Designing a minibinder against a Paenibacillus DinB family protein

Our target is a DinB family protein from Paenibacillus. The site we are looking at is mostly helical, with aromatic, small and basic side chains along its length and polar loops beside it.

Here is the target sequence: MSNWIVNQVNFSRNQTLLAASRLTDAESAIIPEGLNNNVKWNLGHIYVVTEKFGFALTGGETNTTEQFLEWFASGTSPRGWTSEPPMLNELISLLQQQLHRISESASNVEQLSRPLTESYTTSTGLHMSTVQESLNFCIYHEAMHFAAIKSIARLVQYANQ

And here is the starting binder, 84 residues long: SDDSSSSSDDEFFQFNQQFFQFLFDFFDNDDDDEDFNEQNYEMLRKFLRALQSLMDDDDGINFEEFMQLFLKFLDLLDDNDSKK

Predicted complex (target, then binder):
């Protein structure tokens, strides 16, 4: 039971990092025709949301800065950026470090069973009261953005042929 | 209290694992350029536009809606590939 969450957190993040590593920084910044964001935005968005659900809600400290929220929070877009976002390799490094921080704070039954600082219910009705439930949400969220990342990358690479 | 919580958690976790493996396997196979054409490109754009609309909030994710969107996308791919 608890090993499923640990296995999926590791697996999903490593799949995201593999997908990102196949792109150049320039490719990660392309917004495909008719769409609203790019690979770089999706990576930063995974990071910001995982800081909230993996650390802020679990009583830990977040590494999220106001600048990161201006780039990557819900409702933002690369079209609205007023300063240069991090390079792709910087985002990859932050996501690798975030996985290590999760592994140190949430890798065994005792850590995963701890309550959140306050129970949380999403706007769609998903109720969370423990660390493992909050991490399960992070897995959902990352998997959806992984699908977006792979889709954007494929569109960008096809258009460049 | 313990018994009910344990049973529900196991079923939920197993379902998620199977879906995630299927999702990741699908996109790993999609990296093969041999059959990717302009029709696939347009279908992928439509899927991605719908997906971006679905993910407007940090916590506004509905897993069932995402799964239904993805399954519709797969059905469209099968229809176009089979040309039947």
């Amino acid at each position: 039971m608890s090993n499923w969450i640990v296995n999926q957190v590791n697996f999903s993040r490593n799949q995201t990092l593999l997908a990102a590593s196949r792109l150049t920084d320039a490719e990660s910044a392309i917004i495909p025709e008719g769409l609203n964001n790019n690979v770089k935005w999706n990576l930063g968005h995974i990071y910001v949301v995982t800081e909230k659900f993996g650390f802020a809600l679990t009583g830990g400290e977040t590494n999220t800065t106001e600048q990161f929220l201006e780039w990557f929070a819900s409702g933002t877009s690369p079209r609205g950026w007023t300063s240069e976002p991090p390079m792709l390799n910087e985002l990859i490094s932050l996501l690798q470090q975030q996985l290590h921080r999760i592994s140190e704070s949430a890798s065994n039954v005792e850590q995963l069973s701890r309550p959140l600082t306050e129970s949380y219910t999403t706007s769609t009705g998903l109720h969370m009261s423990t660390v493992q439930e909050s991490l399960n949400f992070c897995i959902y969220h990352e998997a959806m953005h992984f699908a977006a990342i792979k889709s954007i990358a494929r569109l960008v690479q096809y258009a460049n042929q | 209290s313990d018994d009910s919580s344990s049973s529900s958690d196991d079923e939920f976790f197993q379902f998620n694992q199977q879906f995630f493996q299927f999702l990741f396997d699908f996109f790993d196979n999609d990296d093969d350029d041999e059959d990717f054409n302009e029709q696939n490109y347009e279908m992928l754009r439509k899927f991605l536009r719908a997906l971006q609309s679905l993910m407007d909030d940090d916590d506004g994710i509905n897993f069932e809606e995402f799964m239904q969107l993805f399954l519709k996308f797969l059905d469209l791919l099968d229809d176009n590939d089979s040309k039947k």

The binder's first two helices lie along the target helix that runs through Tyr140, Met144, Ala147 and Leu155, and its loops and third helix add further contacts. Every structure and binding effect we discuss is a computed estimate that only experiments could confirm. We compare each mutant with the best design so far, which we call the template.

1. We begin with Phe66Leu, in the binder's third helix, and predicted affinity decreases. The phenylalanine rests against the target's Met144 and Ala147. Leucine keeps Met144 and meets Tyr140, but no longer reaches Ala147. The smaller side chain probably covers this patch less well, and we keep phenylalanine.

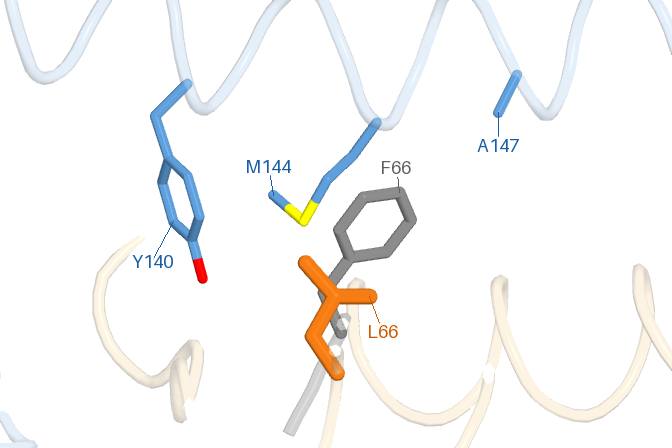
Phe66Leu, with the old side chain in gray, the new one in orange, and target residues Tyr140, Met144 and Ala147 in blue. In every panel, a dashed line is a polar contact in that particular model; the text follows the consensus of the predictions, so the two can differ.

2. Gln52Glu, in the second helix, is predicted to be neutral. Glutamine touches the target's Leu35 and hydrogen-bonds to Asn37 and the backbone of Asn36. Glutamate keeps Leu35 and the backbone bond, and trades Asn37 for the Asn36 side chain. That looks like an even exchange, and the template stays.

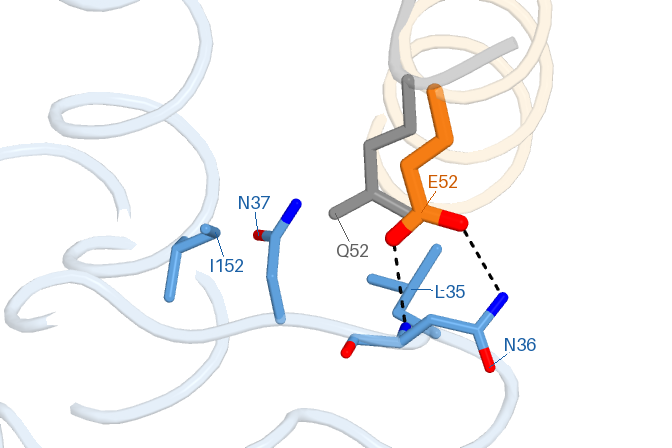
Gln52Glu beside target residues Leu35, Asn36 and Asn37.

3. With Ile61Leu, in the loop before the third helix, predicted binding is improved. Both side chains sit against the target's Phe137, His141 and Met144, with a backbone hydrogen bond to Thr124. The differences lie nearby. Binder Asp58 gives up its bond to target Ser74 and gains hydrogen bonds to His45 and His141, while binder Asp59 pairs its backbone with that of target Ser123. Leucine's different branching may let the loop settle better, despite some losses along the second helix. This mutant becomes the template.

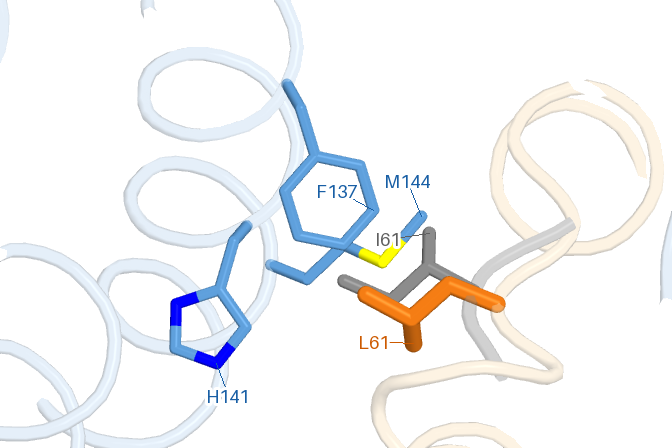
Ile61Leu with target residues Phe137, His141 and Met144.

4. Ser5Lys, near the binder's amino terminus, leaves predicted binding unchanged. Serine has no lasting contact with the target, and lysine only grazes the target's His127. The position seems too peripheral to matter much, so we keep serine.

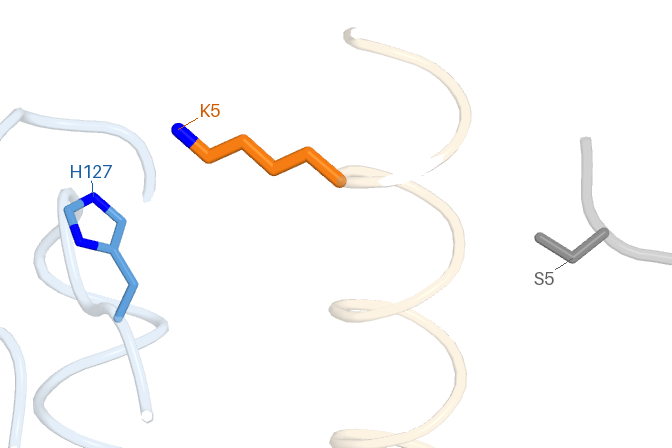
Ser5Lys near target His127, with the old binder laid onto the new pose.

5. Phe27Trp, in the first helix, is predicted to be deleterious. Phenylalanine lies against the target's Phe146, Ala147 and Lys150, and tryptophan keeps them all while adding Ser151. The contacts do not explain the loss, but notice that touching more of the target need not help. Phenylalanine stays.

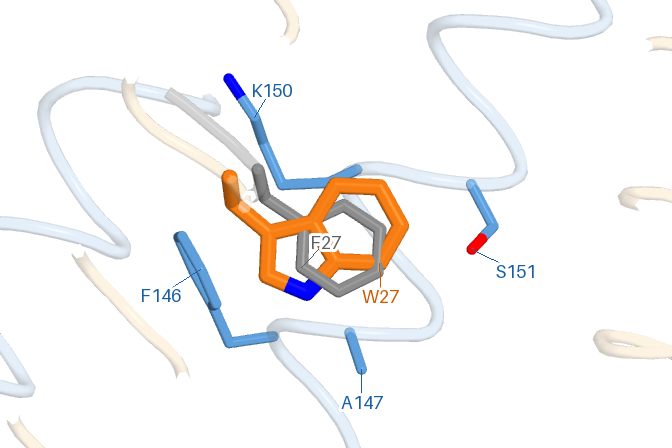
Phe27Trp with target residues Phe146, Ala147, Lys150 and Ser151.

6. For Phe63His, in the third helix, predicted binding is reduced. In the template, this phenylalanine touches both Tyr140 and Met144 of the target. The histidine mutant stays on Tyr140 and makes a backbone hydrogen bond to it, but loses Met144. Further away, binder Asp31 loses its salt bridge to target Lys150. A polar ring seems a poor match for this hydrophobic patch, and we drop the change.

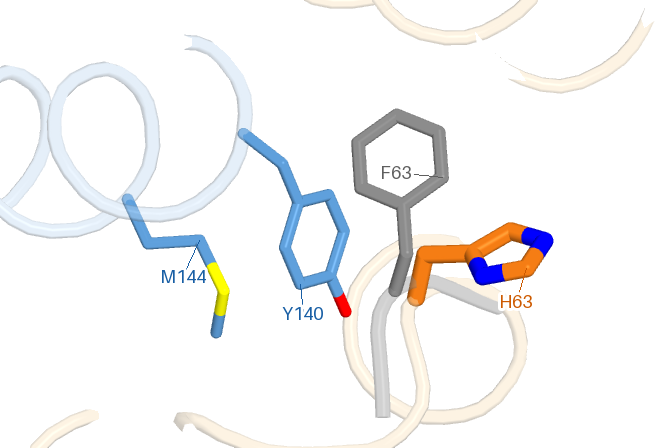
Phe63His beside target residues Tyr140 and Met144.

7. Leu48Glu, in the second helix, is inferior by the score. Leucine nestles among the target's Leu35, Ala148, Ser151 and Ile152, and glutamate has those same neighbors. The likely cost is chemical: a carboxylate must shed water to enter a largely nonpolar pocket, and it gains no salt bridge in return. We keep leucine.

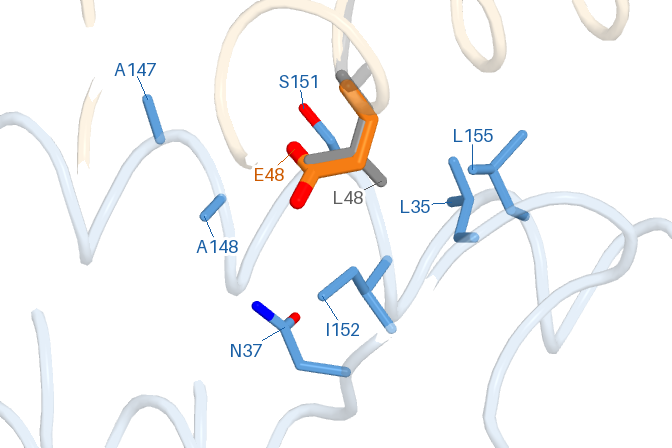
Leu48Glu among target residues Leu35, Ala148, Ser151 and Ile152.

8. Phe13Tyr, in the first helix, leaves predicted affinity about where it is. Either ring leans on the target's Trp4, and the added hydroxyl finds no hydrogen-bond partner on the target. The ring itself presumably does the work, and the template is unchanged.

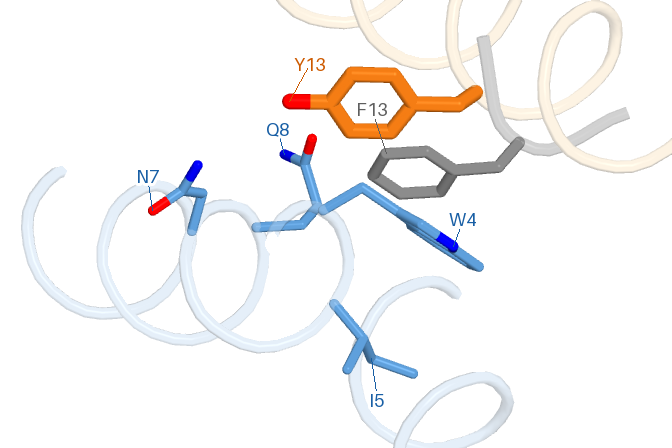
Phe13Tyr near target residues Trp4, Ile5, Asn7 and Gln8.

9. With Leu51Val, in the second helix, predicted affinity decreases sharply. Leucine covers the target's Ala147 and Ala148, whereas valine keeps no stable contact. Binder Asp58 also loses its bonds to target His45 and His141. Alanines project very little from a helix, so the binder probably has to supply the reach, and valine is a carbon short. Leucine stays.

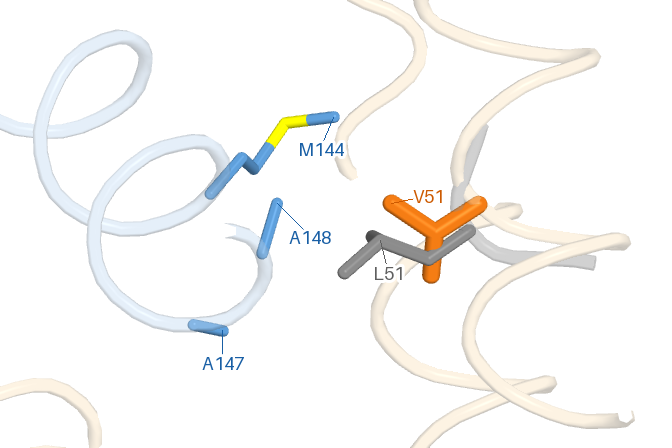
Leu51Val with target residues Met144, Ala147 and Ala148.

10. At the same position, Leu51Trp is predicted to be strongly deleterious. Tryptophan keeps the target's Ala148 but trades Ala147 for Met144, and binder Met55 loses its own contact with that methionine. The large ring may be crowding its neighbor. Together with valine, this suggests a space closely fitted to leucine, which we retain.

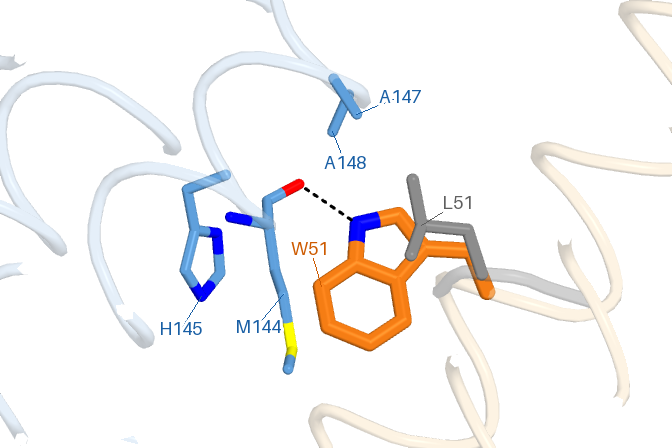
Leu51Trp with target residues Met144, His145, Ala147 and Ala148.

11. Back in the third helix we have Phe63Tyr, and predicted binding is greatly reduced. Like histidine, tyrosine holds the target's Tyr140 and loses Met144. The preceding binder loop also rearranges, giving up the hydrogen bonds from Asp58 and Asp59 that arrive with Ile61Leu. Both replacements add polarity to the ring, so we infer that this spot prefers a plain hydrocarbon, and we keep phenylalanine.

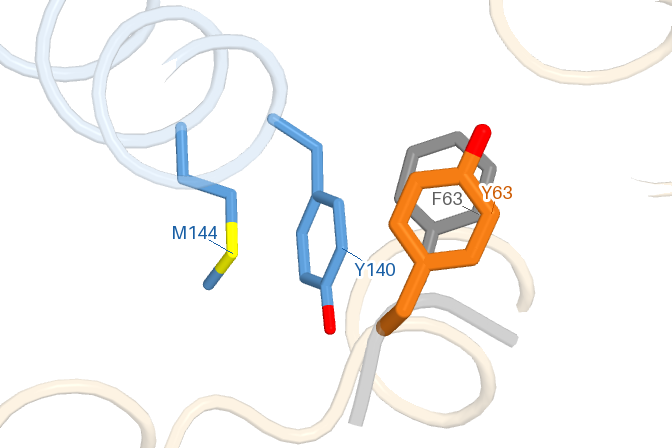
Phe63Tyr beside target residues Tyr140 and Met144.

12. Leu23Lys, in the first helix, is far inferior by the score. Leucine touches the target's Ala143, while lysine finds no steady partner. Binder Phe20 also shifts, leaving the target's Gln8, Ile139 and Tyr140 for Phe11 and Ser12. A charge at this nonpolar contact seems to disturb how the helix sits, and we discard it.

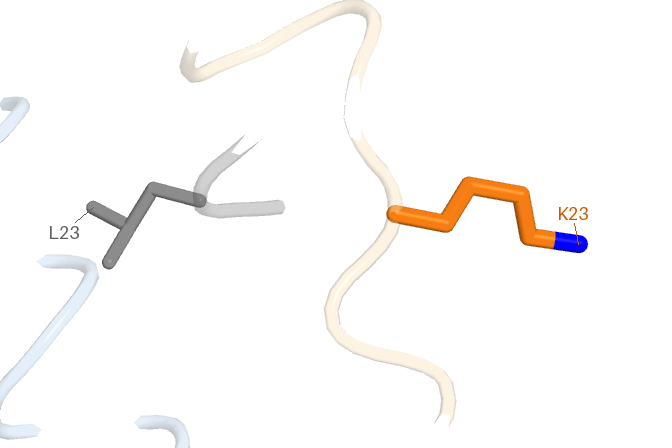
Leu23Lys, with the old binder laid onto the new pose and no target residue close enough to be drawn.

13. Next comes Leu48Tyr, and predicted affinity decreases steeply. Tyrosine keeps leucine's neighbors in the pocket and adds a hydrogen bond to the target's Asn37. However, binder Gln52 loses its bond to that same asparagine. So one bond merely replaces another, and the ring is probably too bulky for the space. The template stands.

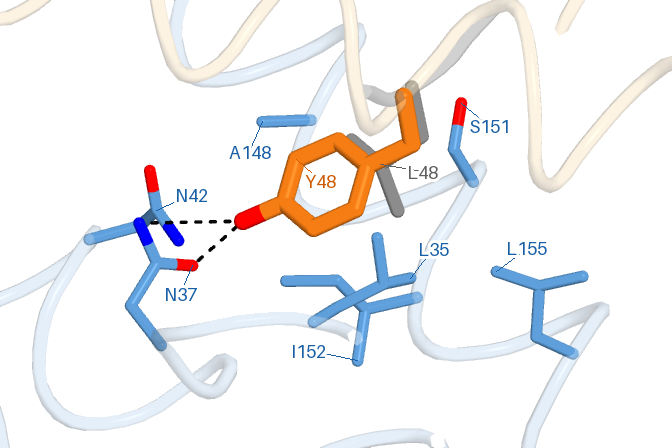
Leu48Tyr among target residues Leu35, Asn37, Ala148, Ser151 and Ile152.

14. Phe47Ala, in the second helix, is predicted to be severely deleterious. The phenylalanine only brushes the target's Ser151, yet with alanine the binder cannot be placed on the target with any confidence. We therefore have no new contacts to read. Perhaps the ring supports the binder's own fold, holding the helices in position. We keep it.

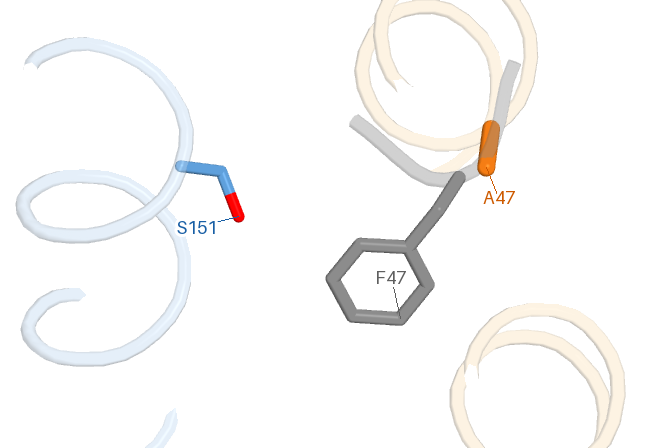
Phe47Ala near target Ser151.

15. With Phe24Tyr, in the first helix, predicted affinity increases. Phenylalanine sits among the target's Phe11, Ser12, Gln15 and Phe146. Tyrosine preserves all of that, reaches Ala143 and hydrogen-bonds to Ser12. The gain plausibly comes from giving the hydroxyl a partner while the ring stays packed, something tyrosine does not achieve at binder positions 13 or 63. This mutant, which also carries Leu61, becomes the template.

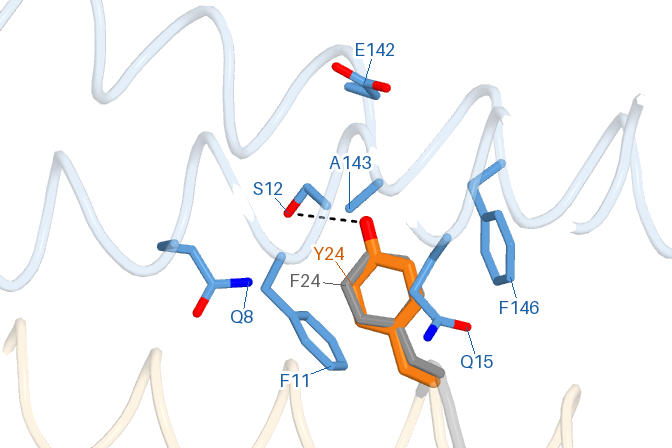
Phe24Tyr with target residues Phe11, Ser12, Gln15, Ala143 and Phe146.

16. Leu23Phe, one residue earlier, is predicted to be neutral. Phenylalanine extends leucine's contact with the target's Ala143 to Phe146 and Ala147, but binder Tyr24 loses Ala143. These effects may cancel. The position appears to accept a larger hydrophobic group much more readily than lysine, and the template keeps leucine.

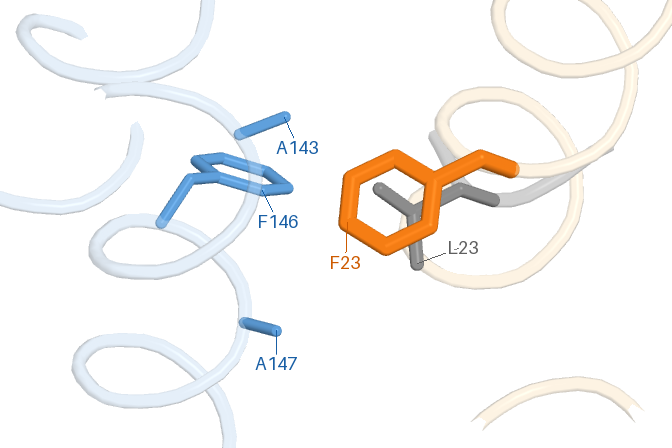
Leu23Phe with target residues Ala143, Phe146 and Ala147.

17. For Leu48Arg, predicted binding is strongly reduced. Arginine occupies leucine's pocket and, like tyrosine, bonds to the target's Asn37 at the expense of binder Gln52. An acid, a base and a polar aromatic all fare worse here, which points to a pocket suited to a compact, nonpolar side chain. Leucine stays.

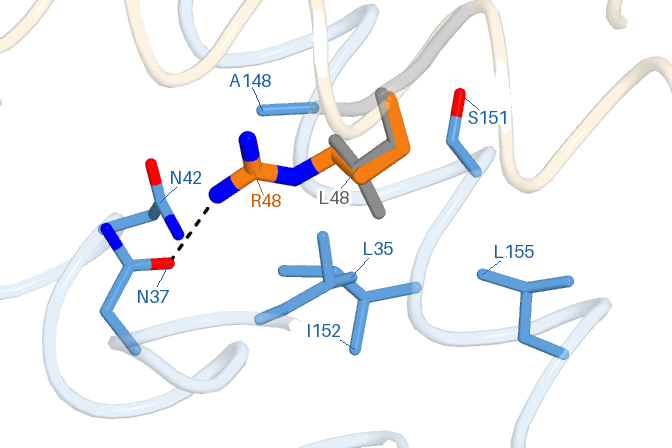
Leu48Arg among target residues Leu35, Asn37, Ala148, Ser151 and Ile152.

That leaves Ile61Leu + Phe24Tyr as our best design. It is far superior to the starting binder by the score, and its interface is predicted with confidence.

Here is its sequence: SDDSSSSSDDEFFQFNQQFFQFLYDFFDNDDDDEDFNEQNYEMLRKFLRALQSLMDDDDGLNFEEFMQLFLKFLDLLDDNDSKK

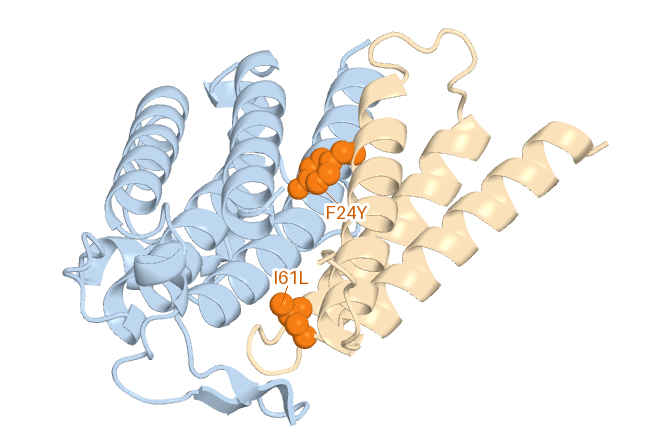
The whole final complex, with the target in pale blue, the binder in pale orange and the side chains of Ile61Leu + Phe24Tyr as orange spheres.

So what does this target want from a binder? The predictions favor closely fitted, nonpolar side chains along the helix at the center of the site. Binder Leu48 suits the pocket between the target's Leu35 and Ile152, and binder Leu51 covers the target's Ala147 and Ala148. Phenylalanine is preferred over the alternatives tried at binder positions 27, 63 and 66, while position 23 takes leucine or phenylalanine.

Around that core, the predictions favor polar groups with partners of their own: binder Tyr24 facing target Ser12, and a loop with Leu61 in which Asp58 reaches target His45 and His141. Binder positions 5, 13 and 52 tolerate the changes tried. The predictions argue against charge at binder positions 23 and 48, a bulky ring at 48, a polar ring at 63, and a shorter or much larger residue at 51. They also disfavor hydrogen bonds won by taking a neighbor's partner, and they favor keeping binder Phe47, however little of the target it touches.